Side-chain edits at the interface of a nanobody and a bacterial toxin

The starting design is a nanobody that sits against its target, a bacterial toxin, mainly through the CDR2 and CDR3 loops. All structures are modeled, and the effects on binding are estimates that no experiment has tested. Residues are numbered sequentially along each chain, not by an antibody scheme.

Target: MEYFDWNEIKNSKLKREREIGFEQAVEAITSDNLIKVEKNPSKKYPNQHIYIININNYCYLVPFVKDDNKVFLKTIIPSRKATKKYIKNL

Starting nanobody: DVQLVESGGGLVQPGGSLRLSCAASGRTTDDLKMGWFRQAPGKEREFIGAIIVYVDTTYYALSEKGRFTISRDNSKNTLYLQMNSLRPEDTAVYYCAAQELGLSGKERGYHYWGQGTLVTVSS

Computed backbone of the complex, before any changes:
Amino acid sequence: MEYFDWNEIKNSKLKREREIGFEQAVEAITSDNLIKVEKNPSKKYPNQHIYIININNYCYLVPFVKDDNKVFLKTIIPSRKATKKYIKNL
Amino acid sequence: DVQLVESGGGLVQPGGSLRLSCAASGRTTDDLKMGWFRQAPGKEREFIGAIIVYVDTTYYALSEKGRFTISRDNSKNTLYLQMNSLRPEDTAVYYCAAQELGLSGKERGYHYWGQGTLVTVSS
Repeated sequence: MEYFDWNEIKNSKLKREREIGFEQAVEAITSDNLIKVEKNPSKKYPNQHIYIININNYCYLVPFVKDDNKVFLKTIIPSRKATKKYIKNL
Repeated sequence: DVQLVESGGGLVQPGGSLRLSCAASGRTTDDLKMGWFRQAPGKEREFIGAIIVYVDTTYYALSEKGRFTISRDNSKNTLYLQMNSLRPEDTAVYYCAAQELGLSGKERGYHYWGQGTLVTVSS
């Protein structure tokens, strides 16, 4: 059983400041717009992974942690580096 | 590339349960999204749910009502579909499918498919 969760105060802030929220991130993760999944290289966060997603031809990093059946999304980070790497027509 | 083989289909009475298996071979699956689909006679193929293999993240079609569960056996490279409380309308050919993760607009949807396994739910 799948479950995506997040902090709602963070989601409201993301929507206000960037017009992108966790709902759009989930839509990308569960569609053809999931580019890659990586382990966070930081040793401070050994259980954290990162979804790399495409929204409107721009890449975002979505750090998350997983516990049993729950995936907790931490934030959404726009990435120019990932966009240049994964989106050919820019 | 990856080869997918489903098994476990058969005849079951209404209210019964079945567990379908999908054996994956030919390559590692870590960069795949794997899913289950079904197609009833005369109907379009229907998505059931999927798993993002690297992190074991599962999700299901909105129409799915909690009777089906996707899981994996990490040691055997096998995807499962547990189906409970089966009904006659669940009668279909069930397919295992896989998709490589990636941005390429040319790689839409699931590209690797098993042969399907028939599930018949009838008295």

In CDR2, Ile52, Tyr54, Val55, Thr57 and Tyr59 cover a largely nonpolar target surface that includes Phe4, Thr30, Leu34, Val37 and Phe64. CDR3 runs alongside target Asp32, Leu34 and Ile35, while Lys33 of CDR1 hydrogen bonds to the target backbone at Ile29 and Ser31. Each mutant is made from, and compared with, the best design so far, called the template.

The first mutant changes threonine 57 to valine in CDR2. The threonine rests on target Phe4 and Val71 and hydrogen bonds to Tyr51. The edit is predicted to boost binding and enters the template. Valine lies against target Lys66 and Val71, suggesting that nonpolar contact serves this site better than the hydroxyl does.

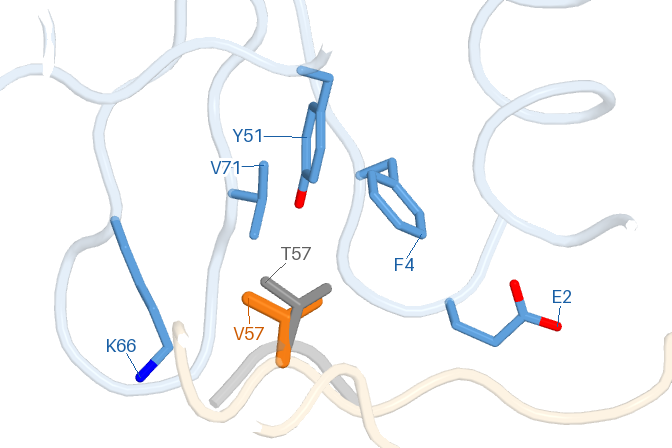
Threonine 57 (gray, the old side chain) to valine (orange, the new), with target Phe4, Tyr51, Lys66 and Val71 in blue. Each close-up shows one of several predicted models, with close polar atoms joined by dashes; the text follows the consensus of the predictions, so the two can differ.

In CDR3, glycine 102 to tryptophan is paired with arginine 108 to lysine. The glycine forms backbone hydrogen bonds with target Leu34 and Ile35, and the arginine grazes Asp32. Predicted binding diminishes. Tryptophan meets target Ile35, Tyr86 and Ile87, and lysine rests on Asp32, but this packing may not repay the lost backbone bonds.

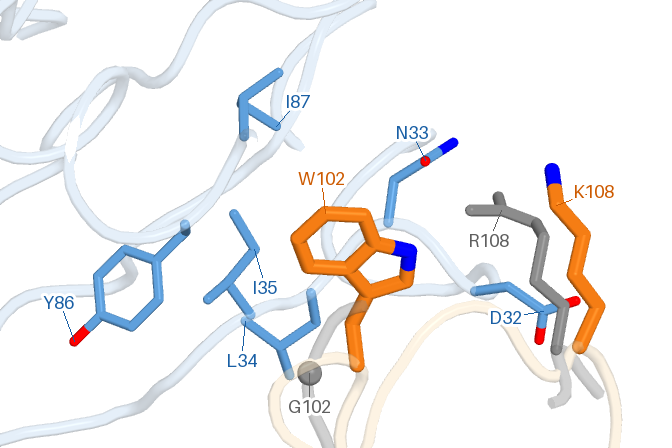
Glycine 102 to tryptophan and arginine 108 to lysine, with target Asp32, Ile35, Tyr86 and Ile87.

Arginine 108 to histidine alters that same glancing contact with target Asp32. Binding is predicted to stay about level, and the template keeps arginine. Histidine also only brushes the aspartate, consistent with a peripheral position.

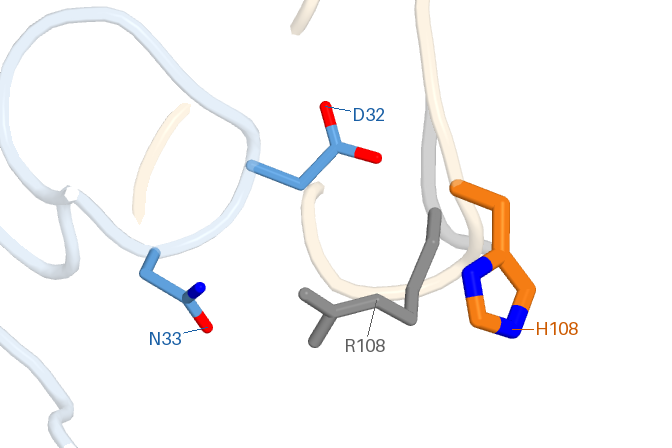
Arginine 108 to histidine, beside target Asp32 and Asn33.

The next mutant combines tyrosine 59 to asparagine in CDR2 with glycine 105 to aspartate in CDR3. The tyrosine leans on target Thr30, while the glycine just reaches Lys88. The pair is predicted to diminish binding greatly. No reliable bound arrangement emerges, so losing the aromatic ring is only a possible cause.

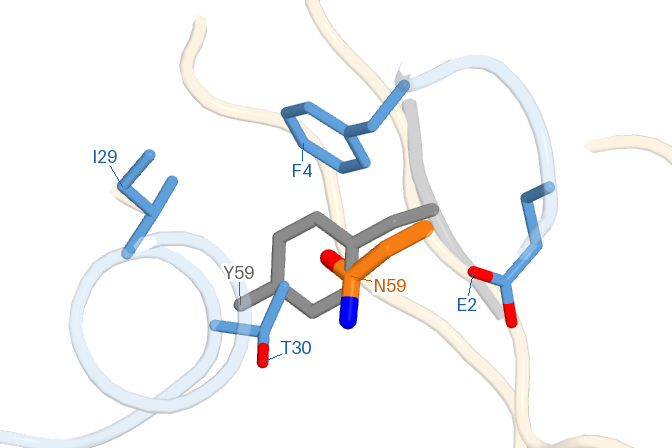
Tyrosine 59 to asparagine, overlaid on the template's pose, with target Phe4, Ile29 and Thr30.

Tyrosine 59 to leucine again replaces the ring on target Thr30, now alongside leucine 103 to glutamine, at a CDR3 residue lying against target Ile35. Predicted binding diminishes sharply. Leu59 contacts target Phe4, Ile29 and Thr30, and Arg108 gains target Asn54, but Gln103 leaves Ile35 and merely skims target Tyr86. Either the missing tyrosine or the polar glutamine could be responsible.

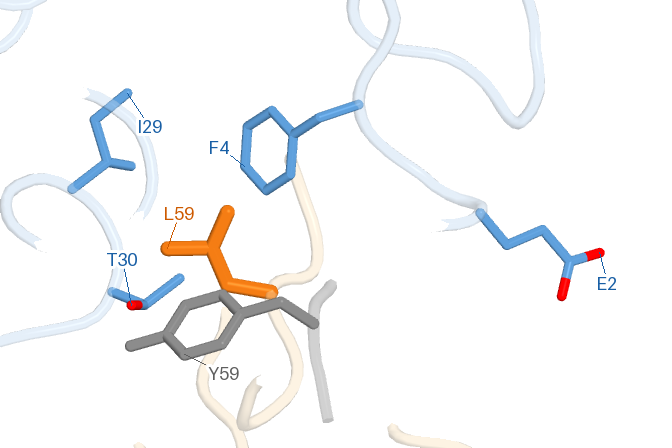
Tyrosine 59 to leucine, with target Phe4, Ile29 and Thr30.

Tyrosine 54 to isoleucine replaces a CDR2 ring that spans target Val37 and Glu38. This edit is predicted to diminish binding. Isoleucine keeps only Val37, perhaps because a shorter side chain covers less of the target strand.

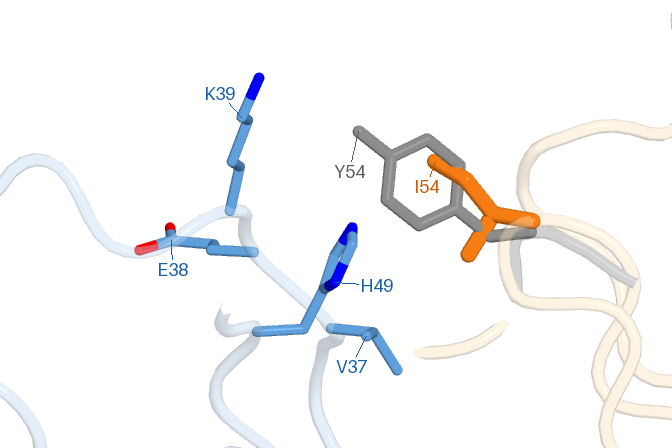
Tyrosine 54 to isoleucine, near target Val37, Glu38 and His49.

Threonine 58 to arginine in CDR2 comes with arginine 108 to serine. The original residues make only faint contact with target Tyr3 and Asp32, respectively. Together the edits are expected to diminish binding severely. The nanobody cannot be placed with confidence, which such marginal contacts do not explain.

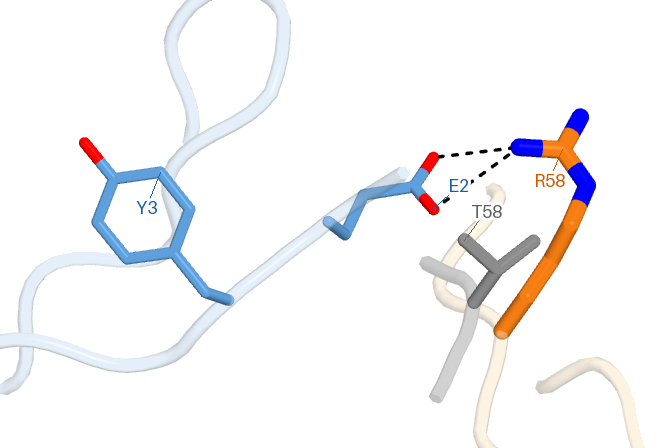
Threonine 58 to arginine, beside target Glu2 and Tyr3.

Two CDR3 neighbors change next, serine 104 to glutamate and glycine 105 to tryptophan. Both lightly touch target Lys88, and the serine also brushes Tyr86. The mutant is predicted to boost binding and becomes the template. Trp105 lies against target Ile87 and forms a backbone hydrogen bond with Tyr86, which Glu104 only grazes. Elsewhere, Tyr54 gains target His49, and Lys33 loses its bond to target Ile29. The new foothold at 105 plausibly helps, although the two edits are not separated.

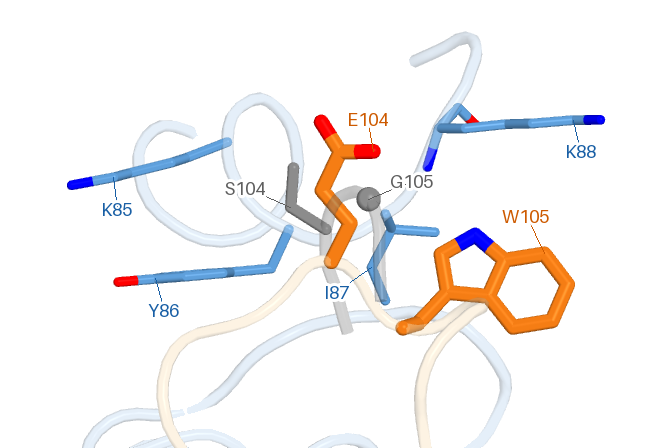
Serine 104 to glutamate and glycine 105 to tryptophan, with the earlier binder overlaid on the new pose beside target Tyr86, Ile87 and Lys88.

Also in CDR3, leucine 101 to tryptophan accompanies tyrosine 110 to asparagine. In this template the leucine skims target Leu34, Ile35 and Lys36, and the tyrosine skims Asp32. Modeled binding is greatly diminished, with no dependable pose. Tryptophan might crowd the target strand, or the tyrosine might be needed to support the loop.

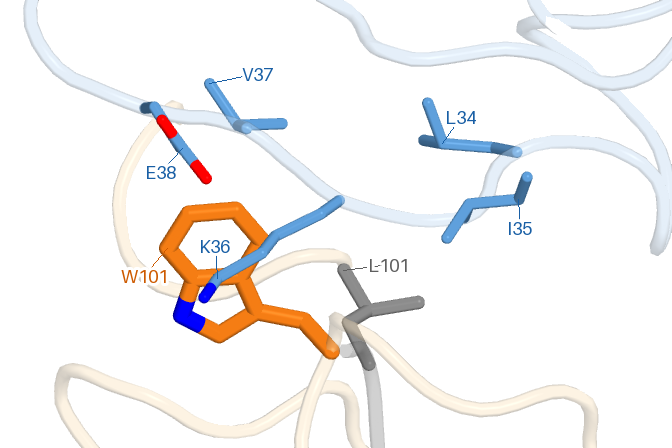
Leucine 101 to tryptophan, along target Leu34 through Glu38.

Within CDR2, isoleucine 52 to leucine is joined by threonine 58 to valine. The isoleucine sits on target Leu34, and the threonine scarcely reaches Glu2 and Tyr3. These edits are predicted to diminish binding steeply. The pose becomes uncertain, hinting that even modest changes of branching or polarity can disturb this loop.

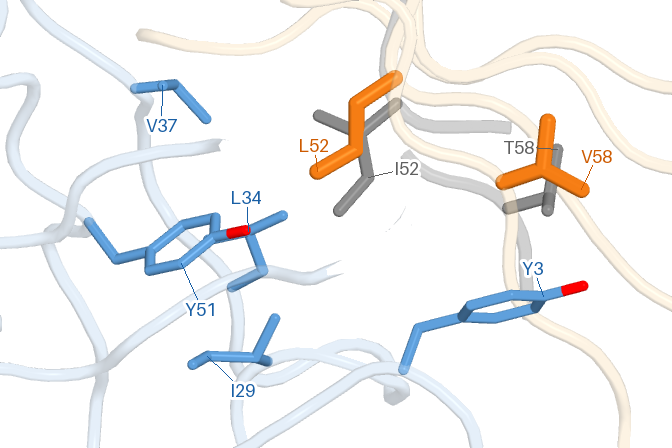
Isoleucine 52 to leucine and threonine 58 to valine, with target Tyr3, Leu34 and Val37.

Tyrosine 54 to leucine is combined with glutamine 99 to arginine in CDR3. The tyrosine covers target Val37, Glu38 and His49, while the glutamine now only brushes Asp32. The prediction is a boost to binding, and both edits are carried forward. Leu54 keeps just Val37, whereas Arg99 lies against target Asp32 and hydrogen bonds to its backbone. Ile52 also gains target Val37, and Trp105 adds contact with target Ile35 and a bond to the Asp32 backbone. Since isoleucine at 54 loses ground with the same lone contact, a positive arginine beside the acidic aspartate may be the helpful change, but neither edit is tested alone.

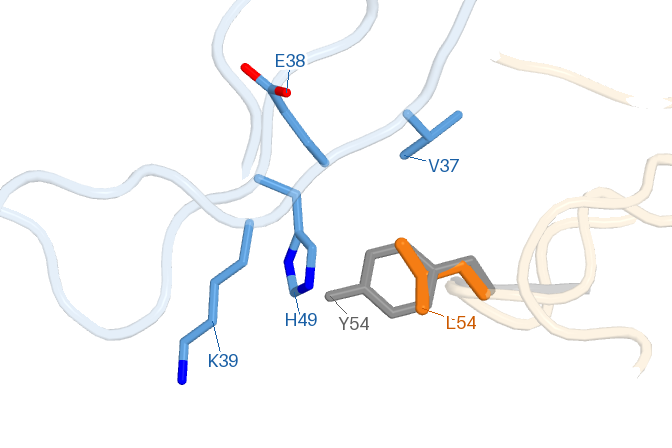
Tyrosine 54 to leucine, near target Val37, Glu38 and His49.

Leucine 103 to tryptophan enlarges a residue now in slight contact with target Ile35 and Tyr86. This is predicted to diminish binding substantially. The tryptophan only grazes Tyr86, while Ile52 loses target Val37, Leu101 loses target Ile35, and Trp105 loses its backbone bond with Tyr86. The added bulk appears to unseat both loops.

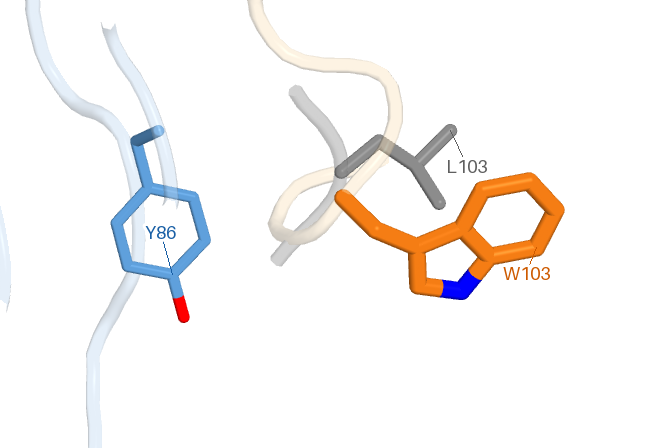
Leucine 103 to tryptophan, beside target Tyr86.

Another mutant carries valine 57 to lysine and tryptophan 105 to serine. The valine contacts target Glu2, Lys66 and Val71. The tryptophan lies against target Asn33, Ile35, Asn54 and Ile87 and bonds to the backbone at Asp32 and Tyr86. Predicted binding diminishes drastically, and no convincing complex forms. A positive charge near target Lys66 and the loss of packing at 105 are both plausible causes.

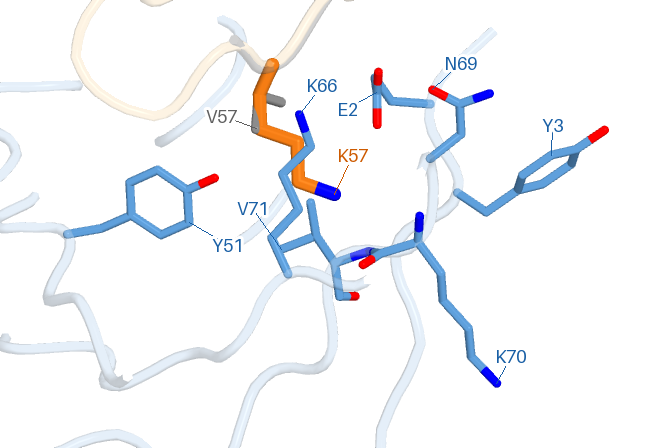
Valine 57 to lysine, overlaid on the template's pose, with target Glu2, Lys66 and Val71.

Isoleucine 52 to tryptophan and aspartate 56 to tyrosine both fall in CDR2. The isoleucine touches target Leu34 and Val37, and the aspartate's backbone bonds to Lys66. The combination is expected to diminish binding greatly. Without a trustworthy pose, crowding by the two rings remains a conjecture.

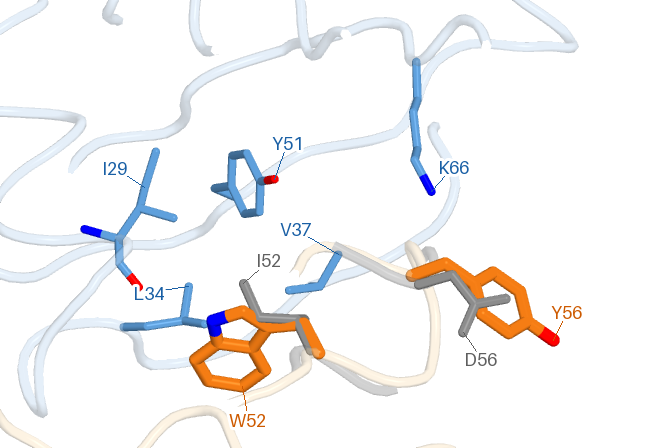
Isoleucine 52 to tryptophan and aspartate 56 to tyrosine, overlaid on the template's pose, with target Leu34, Val37 and Lys66.

Tryptophan 105 to isoleucine replaces the ring lying among target Asn33, Ile35, Asn54 and Ile87. Predicted binding is essentially unchanged, and tryptophan stays. Isoleucine retains target Asn54, Ile87 and the backbone bond with Tyr86, suggesting that these contacts matter more than the ring's others.

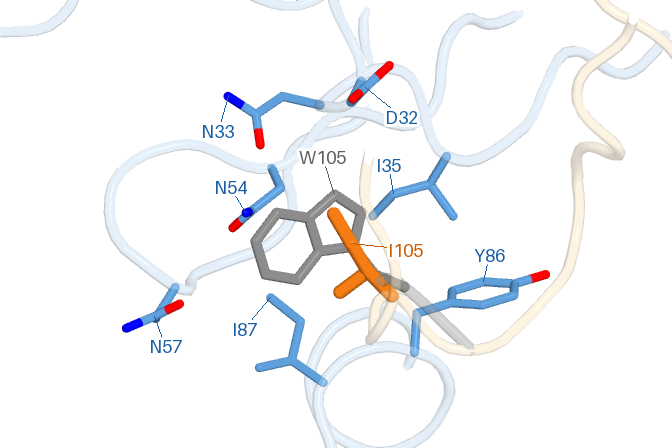
Tryptophan 105 to isoleucine, with target Asn54, Tyr86 and Ile87.

Glycine 102 to glutamate is made together with leucine 103 to alanine. The glycine pairs with the backbone of target Ile35, and the leucine lightly touches Ile35 and Tyr86. The edits are predicted to diminish binding sharply. The placement is unreliable, possibly because a side chain at 102 disrupts backbone pairing, though the shortened 103 may contribute.

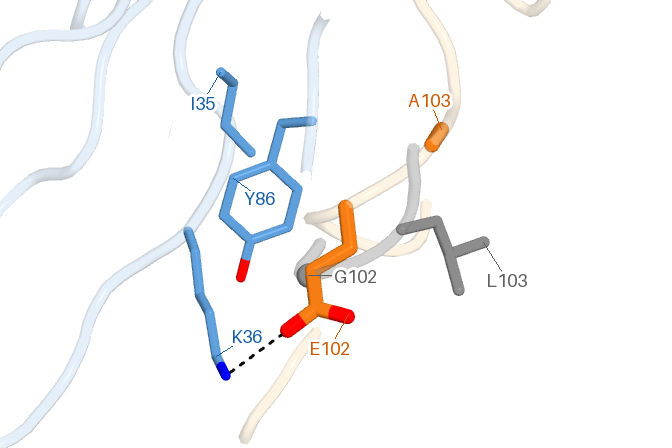
Glycine 102 to glutamate and leucine 103 to alanine, with target Ile35, Lys36 and Tyr86.

The best design overall carries threonine 57 to valine, serine 104 to glutamate, glycine 105 to tryptophan, tyrosine 54 to leucine and glutamine 99 to arginine. Together they are predicted to boost binding far above the start. The interface is modeled with confidence and includes a salt bridge from Glu104 to target Lys88.

Final nanobody: DVQLVESGGGLVQPGGSLRLSCAASGRTTDDLKMGWFRQAPGKEREFIGAIIVLVDVTYYALSEKGRFTISRDNSKNTLYLQMNSLRPEDTAVYYCAARELGLEWKERGYHYWGQGTLVTVSS

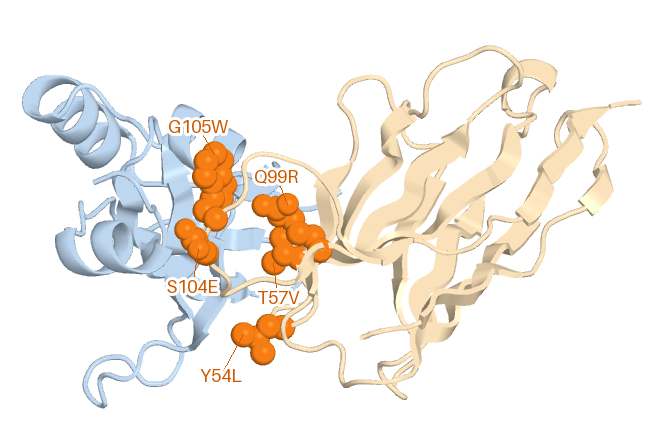
The final complex, with the target pale blue, the nanobody pale orange and side chains that differ from the start as orange spheres.

Against this toxin, the predictions favor compact nonpolar CDR2 side chains: Ile52 on target Leu34 and Val37, Val55 near target Phe64, and Val57 on target Val71. Tyr59 remains on target Thr30, while Leu54 is supported only in company with Arg99. In CDR3 they favor that arginine beside target Asp32, glycine at 102 for backbone pairing with target Ile35, leucines at 101 and 103, and glutamate at 104 together with a sizable hydrophobic residue at 105 against target Ile87. They disfavor tryptophan at 103 and isoleucine at 54. On the weaker evidence of paired edits, they also argue against replacing Ile52, Thr58, Tyr59 or Gly102, enlarging 101, or placing lysine at 57 or a small polar residue at 105.